Q: A phenylalanine juts from a helix of deoxyhypusine hydroxylase, with basic side chains close by. How does an 83-residue minibinder sit against this site?

The target is MVTEKEVEQIGRILVDPSRPLKARFRALFTLRNLGGAAAVAWISQGFGDDSALLKHELAYCLGQMQDERAIPVLVEVLKDPKQEPMVAETCQLAVKRLEWVRENREAPPAAGPYCSVDPAPPAEEADVGKLRQALLDESQPLFDRYRAMFALRNIGEKPLSWPSQTASEAAAPSSATRWLTSWVKCSMRPVSRS

The starting binder is MEEEYFEELFEIGEVIEVIKDIINNPKLSYDDLFILFRLVVFLLDGVMALEEDEDEDEEIEELERELDELLIIFEKRIEKKRQ

Predicted complex (target, then binder):
Amino acid sequence: MVTEKEVEQIGRILVDPSRPLKARFRALFTLRNLGGAAAVAWISQGFGDDSALLKHELAYCLGQMQDERAIPVLVEVLKDPKQEPMVAETCQLAVKRLEWVRENREAPPAAGPYCSVDPAPPAEEADVGKLRQALLDESQPLFDRYRAMFALRNIGEKPLSWPSQTASEAAAPSSATRWLTSWVKCSMRPVSRS
Amino acid sequence: MEEEYFEELFEIGEVIEVIKDIINNPKLSYDDLFILFRLVVFLLDGVMALEEDEDEDEEIEELERELDELLIIFEKRIEKKRQ
């Protein structure tokens, strides 16, 4: 059993801006995996950092922990008008994920092999055409676009079944980078045994 | 299990090479760099998890070293774009 003092030692690494990002990220991932109120509190303290990159990953990890105790800090950061847009966007995603989990406790979304690491639970829509349209539609809420992406991955859409032109030739670079992220996650999916 | 382990390491290596090819593109926007940096962090998370399951694997250590180098490059690129 990990003690609160051990959690504190890890948390001190995370919030120390003099440490290399690699070490701070390792501390962050460790706290995320440990879970619990102390871990949530230490990760939450990291939002005082100057690094938008670190803060983005804090929000991402809090959403992964599926711990409702993170909602207050995520909402506070999201509503801060001075906050970096990418950080606020990720906080919005995390809040939606945590609210979704709270509202769907009896039907957990974790049926696929990647659900514990996904930023959003997979969408329930089964029509590949509709899912692809939702993913590529930049007018849709970001959370719903991510849900579509992870549903496509879980249906067993292999990277080869996604037109590479869709991702690499998309009009918006952010859509292309989101597609690349989905492709990587599909590439890391466990291969079926033959 | 060993087949899935090897395939995951191979795929991580392939993605790292793709990222290395992309990172020098001067047309990458701040948003592009930020999202690609997150991909590097995602891969690092996976490599660190593999490292915990396997005692001293030179291939895992090399992947982690390459990802750390990419972290440093992206951090510098993103900081310059913000200025």

A: All structures and binding effects here are computed predictions, not measurements. That phenylalanine is target F25. Binder helix 2 covers it along with target F29 and L53, while helix 3 meets target K22 and R26. Each mutant is built on, and compared with, the best design so far, called the template.

Q: Would you expect V15I with I72D to destabilise the complex?

A: No, it is likely much more stable. In helix 1, binder residue 15 leaves target V184 and grazes L180, while binder residue 72 has no steady contact either way. The pose shifts, putting binder Y30 against target M86 and letting binder S29 hydrogen-bond to target E138. Neither swap earns sole credit, and both enter the template.

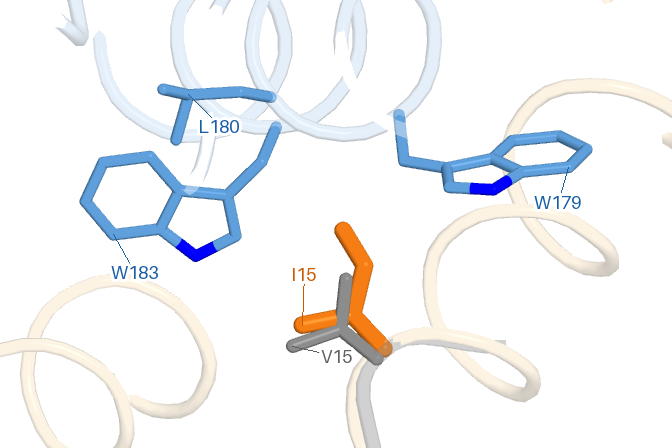
V15I near target W179, L180 and W183, with the old side chain gray, the new one orange and target residues blue. Throughout, dashed lines are the polar contacts of just the one model drawn; the text goes by what most predictions agree on, which may be fewer bonds.

Q: Tell me plainly whether D21E with I23V helps or harms binding.

A: Neither, really, as predicted. Both helix 1 positions start without steady contacts, and the longer E21 only brushes target A167. The template stays.

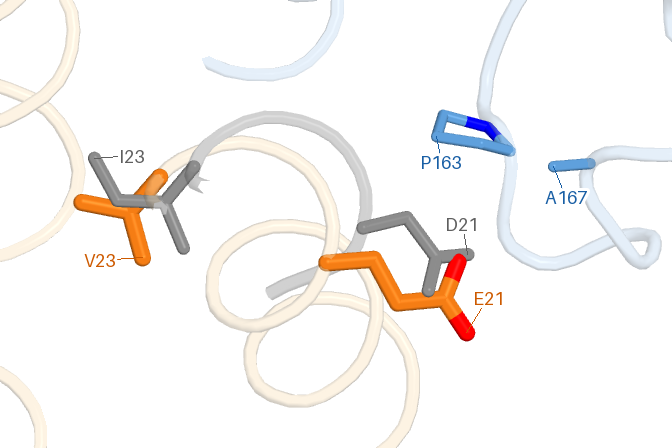
D21E and I23V with target P163 and A167.

Q: Claim: the Y30L, F34I mutant and the template bind about equally. True or false?

A: False; predicted binding is far worse. In the template's helix 2, Y30 hydrogen-bonds to target E84, and F34 nestles among target A52, L53, H56 and M86. Aliphatic replacements may fit poorly, but no reliable pose emerges to show how.

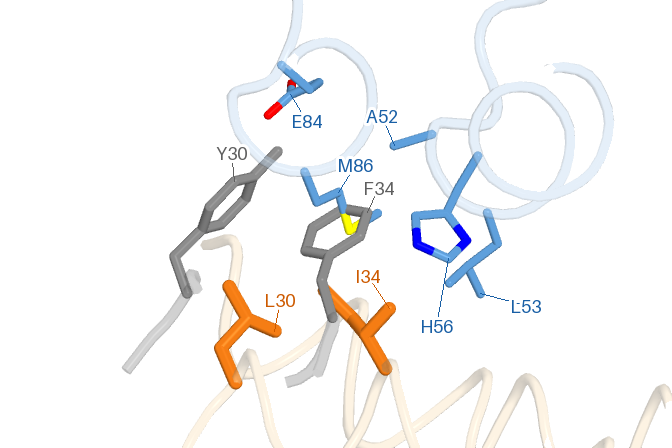
F34I and Y30L with target A52, L53, H56, E84 and M86.

Q: Is binding worse or better with F34H and L44I?

A: Far worse in the prediction, with no dependable pose. Histidine keeps a ring at binder position 34 but is smaller and more polar. Binder L44 lies on target F25 and F29, where different branching could also hurt.

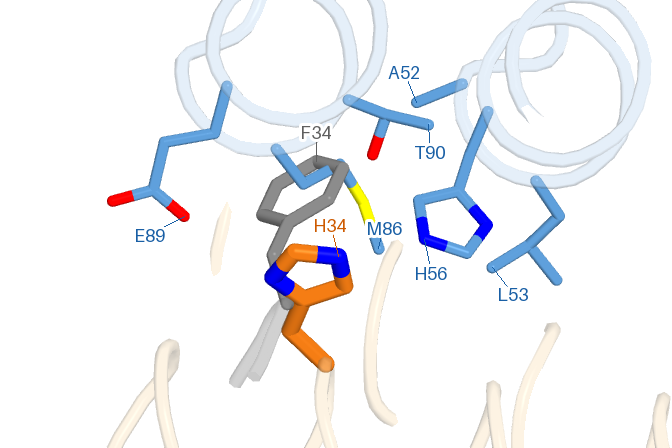
F34H with target A52, L53, H56 and M86.

Q: Would you expect E64Q with I78E to destabilise the complex?

A: No, stability likely stays about the same, and the template stands. In a different pose, binder residue 64 loses its salt bridge to target R26. Further along helix 3, residue 78 trades packing on target L53 for a hydrogen bond to S51. Loss and gain may cancel.

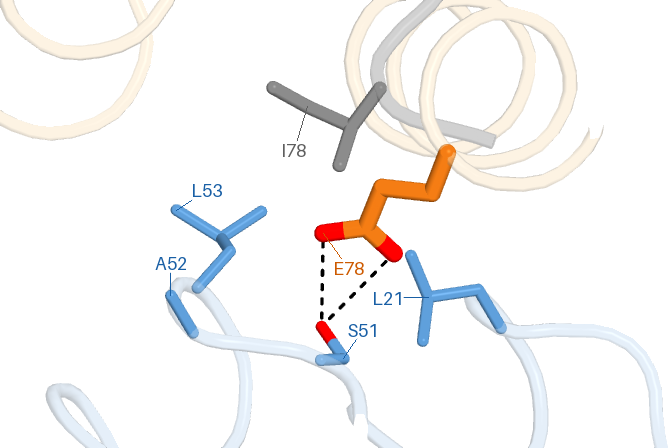
I78E with target L21, S51, A52 and L53.

Q: Do Y5I, Y30L and L50V together help or harm binding?

A: They are predicted to harm it. Binder L30 loses the hydrogen bond to target E84 and only skims M86. Binder positions 5 and 50 have no steady contacts, so the missing tyrosine is the likeliest cause.

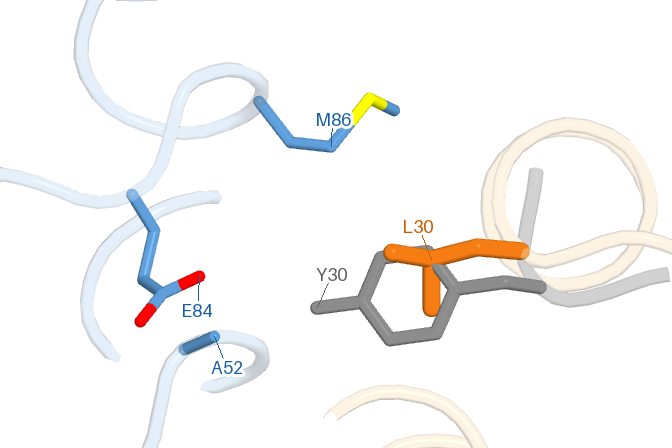
Y30L with target A52, E84 and M86.

Q: True or false: the V41A, I78E mutant binds about as well as the template?

A: False; it is expected to bind far worse. Binder A41, in the middle of helix 2, keeps target E57 but loses F29, and the pose changes. Binder E78 hydrogen-bonds to target S51 and the backbone of A52 and L53. Since I78E is tolerated alongside E64Q, suspicion falls on the small alanine.

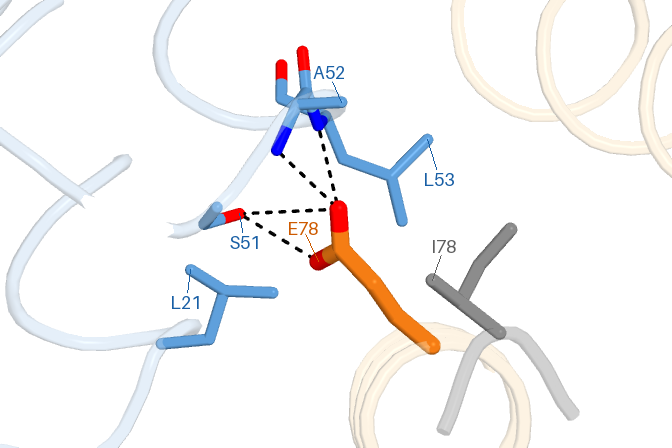
I78E beside target S51, A52 and L53.

Q: Is binding worse or better with L28V, F37I and D45F?

A: Much worse, as modelled, and the binder cannot be placed with confidence. Its loop residue L28 has no steady contact to lose, but its F37 rests on target F25 and L53, and its D45 pairs with target R32. Losing that ring or that charge could be costly.

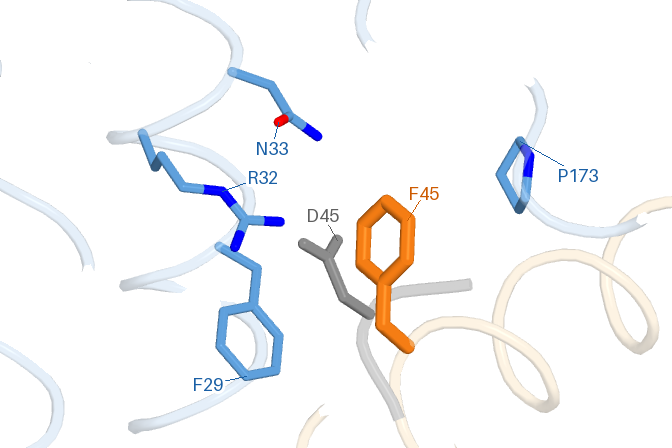
D45F with target F29, R32 and N33.

Q: Would you expect Y30F, L39I and I78K to destabilise the complex?

A: Yes, likely by a lot. Binder F30 lacks the hydroxyl and loses target E84 and M86. Binder I39 gains packing on target L180, T181 and V184, and binder K78 still meets target L53, but apparently these do not compensate. A salt bridge from binder D32 to target R145 also disappears.

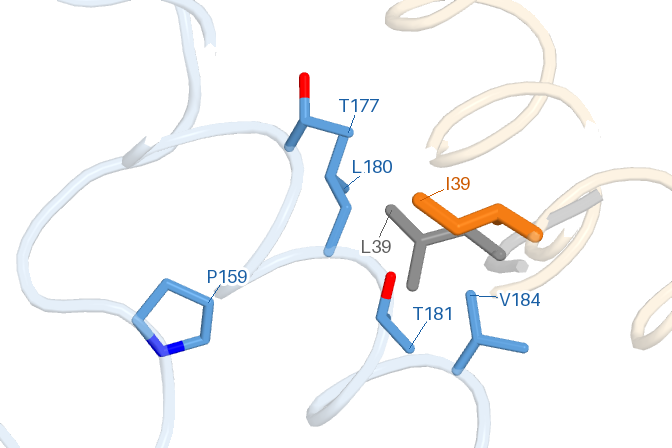
L39I with target L180, T181 and V184.

Q: Plainly, does F34E with E52I help or harm?

A: It harms predicted binding greatly, leaving no trustworthy pose. Binder E52 has no steady partner, so the likelier problem is a charge replacing the ring that lies against target L53 and M86.

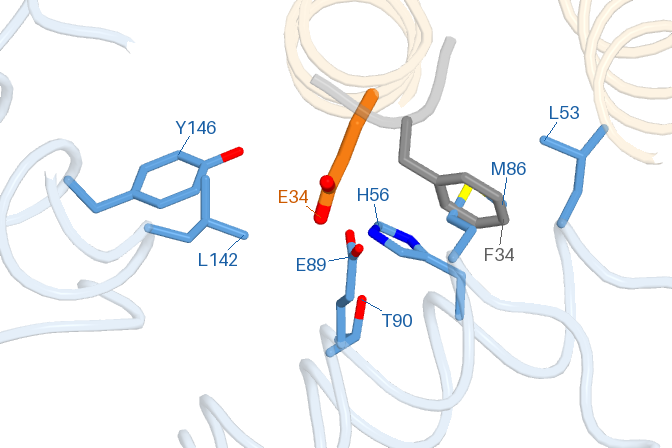
F34E with target L53, H56, M86 and E89.

Q: Claim: E14I with L43A leaves binding about equal. True or false?

A: False; computed binding is worse. The pose differs, yet neither binder position touches the target steadily before or after, so the contacts do not explain it.

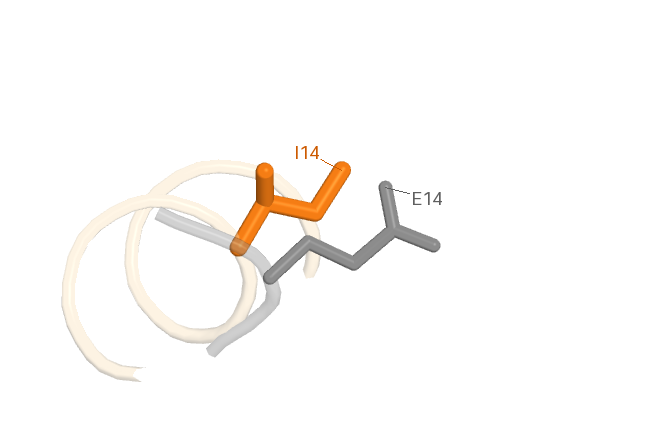
E14I, with no target residue close enough to draw.

Q: Is binding worse or better with E8Q, L28H and D31E?

A: Worse, by prediction. The binder sits differently, with its Q8 hydrogen-bonding to the backbone of target R189 and its H28 making no lasting contact. Its residue 31 now scarcely reaches target M86, which may contribute.

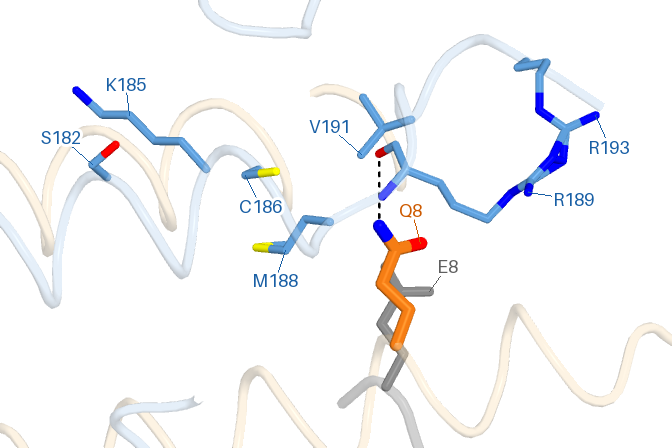
E8Q with target K185, M188 and R189.

Q: Would you expect F34L, I35V and F37L to destabilise the complex?

A: Yes, likely severely. Binder L34 keeps only target M86, binder V35 loses target R145 and Y146, and binder L37 exchanges target F25 for H56. The smaller side chains probably fill this surface less well.

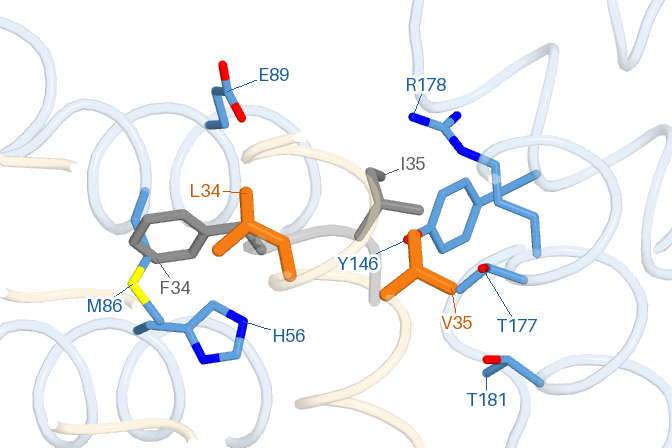
I35V and F34L with target H56, M86 and Y146.

Q: Tell me whether F10W, F37Y and D45Y help or harm.

A: They harm modelled binding badly, and no convincing pose forms. Binder F10 has no steady contact to begin with. F37Y adds a hydroxyl where the template meets nonpolar target F25 and L53, and D45Y removes the charge facing target R32. Either could be responsible.

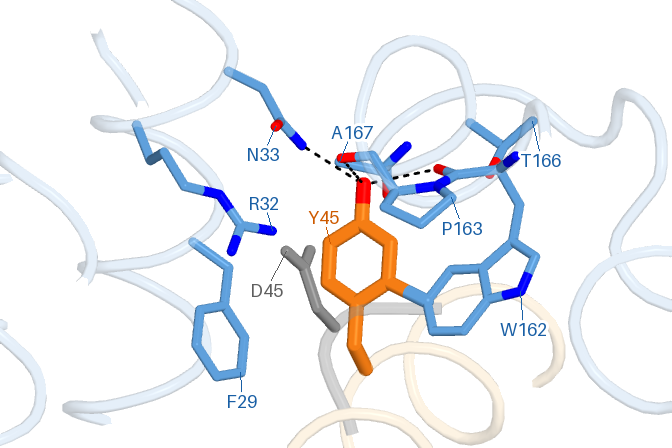
D45Y with target F29, R32 and N33.

Q: Claim: the E11R, D31K mutant and the template bind about equally. True or false?

A: True, as predicted. Binder R11 finds no steady partner, and binder K31 leans on target M86 as the aspartate does, suggesting that charge matters little there. The template is unchanged.

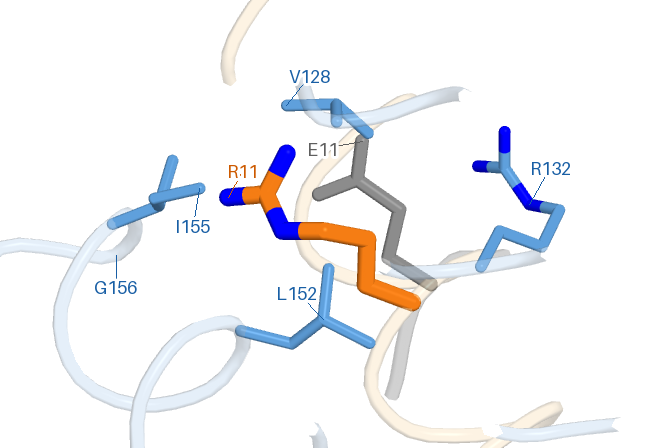
E11R with target R132, L152 and I155.

Q: Is binding worse or better with E11R, D31K and I78E?

A: Predicted binding is better, and all three enter the template. Binder R11 grazes target W183, and binder K31 stays on target M86. Binder E78 keeps the packing on target L53 while adding hydrogen bonds to S51 and the backbone of A52 and L53.

Only I78E separates this from the previous mutant, so it earns the credit in this setting. Its carboxylate probably caps the start of a target helix, where backbone NH groups lack partners. Context matters, since the same bonds do not rescue the V41A mutant, and I78E brings no net gain with E64Q.

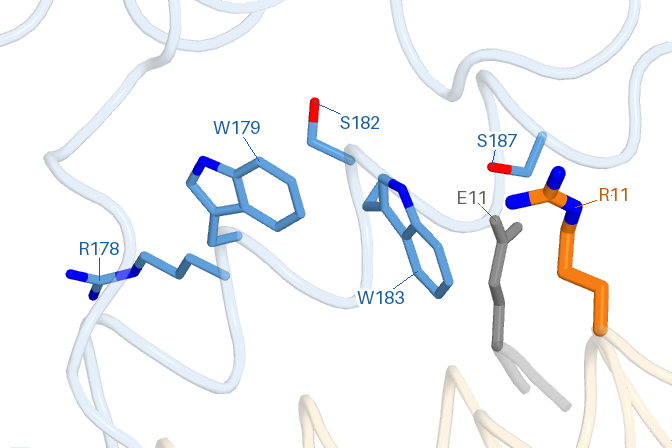
E11R with target W179, S182 and W183.

Q: Which design comes out best overall?

A: The one carrying E11R, V15I, D31K, I72D and I78E, which has a confidently modelled interface and is predicted to bind far better than the start.

Its sequence is MEEEYFEELFRIGEIIEVIKDIINNPKLSYKDLFILFRLVVFLLDGVMALEEDEDEDEEIEELERELDELLDIFEKREEKKRQ

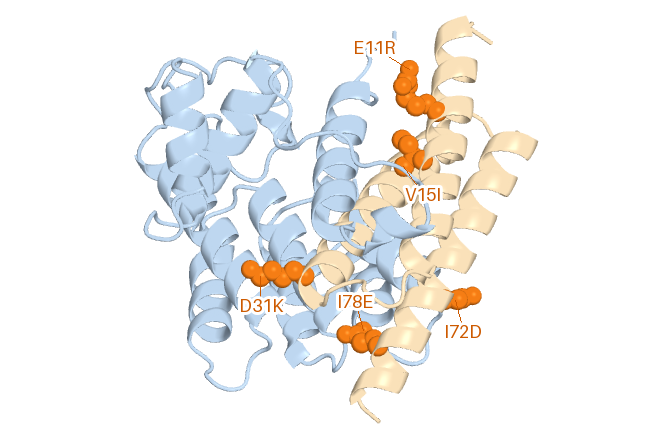
The final complex, with the target pale blue, the binder pale orange and side chains that differ from the start as orange spheres.

Q: What does this target want from a binder?

A: The predictions favor a well-filled hydrophobic face on helix 2: binder F34 against target A52, L53, H56 and M86, binder F37 across target F25 and L53, and binder V41 and L44 over target F25 and F29.

Around that face they favor matched polar groups: binder Y30 for target E84, binder D45 for target R32, and binder E78 for the helix start beside target S51. Binder E51 and E64 pair with target R26, though E64 appears replaceable alongside I78E.

They argue against replacing the phenylalanines at binder positions 34 and 37, shrinking 41, removing the tyrosine at 30 or putting an aromatic at 45. Each of these cautions is an inference from mutants carrying several swaps.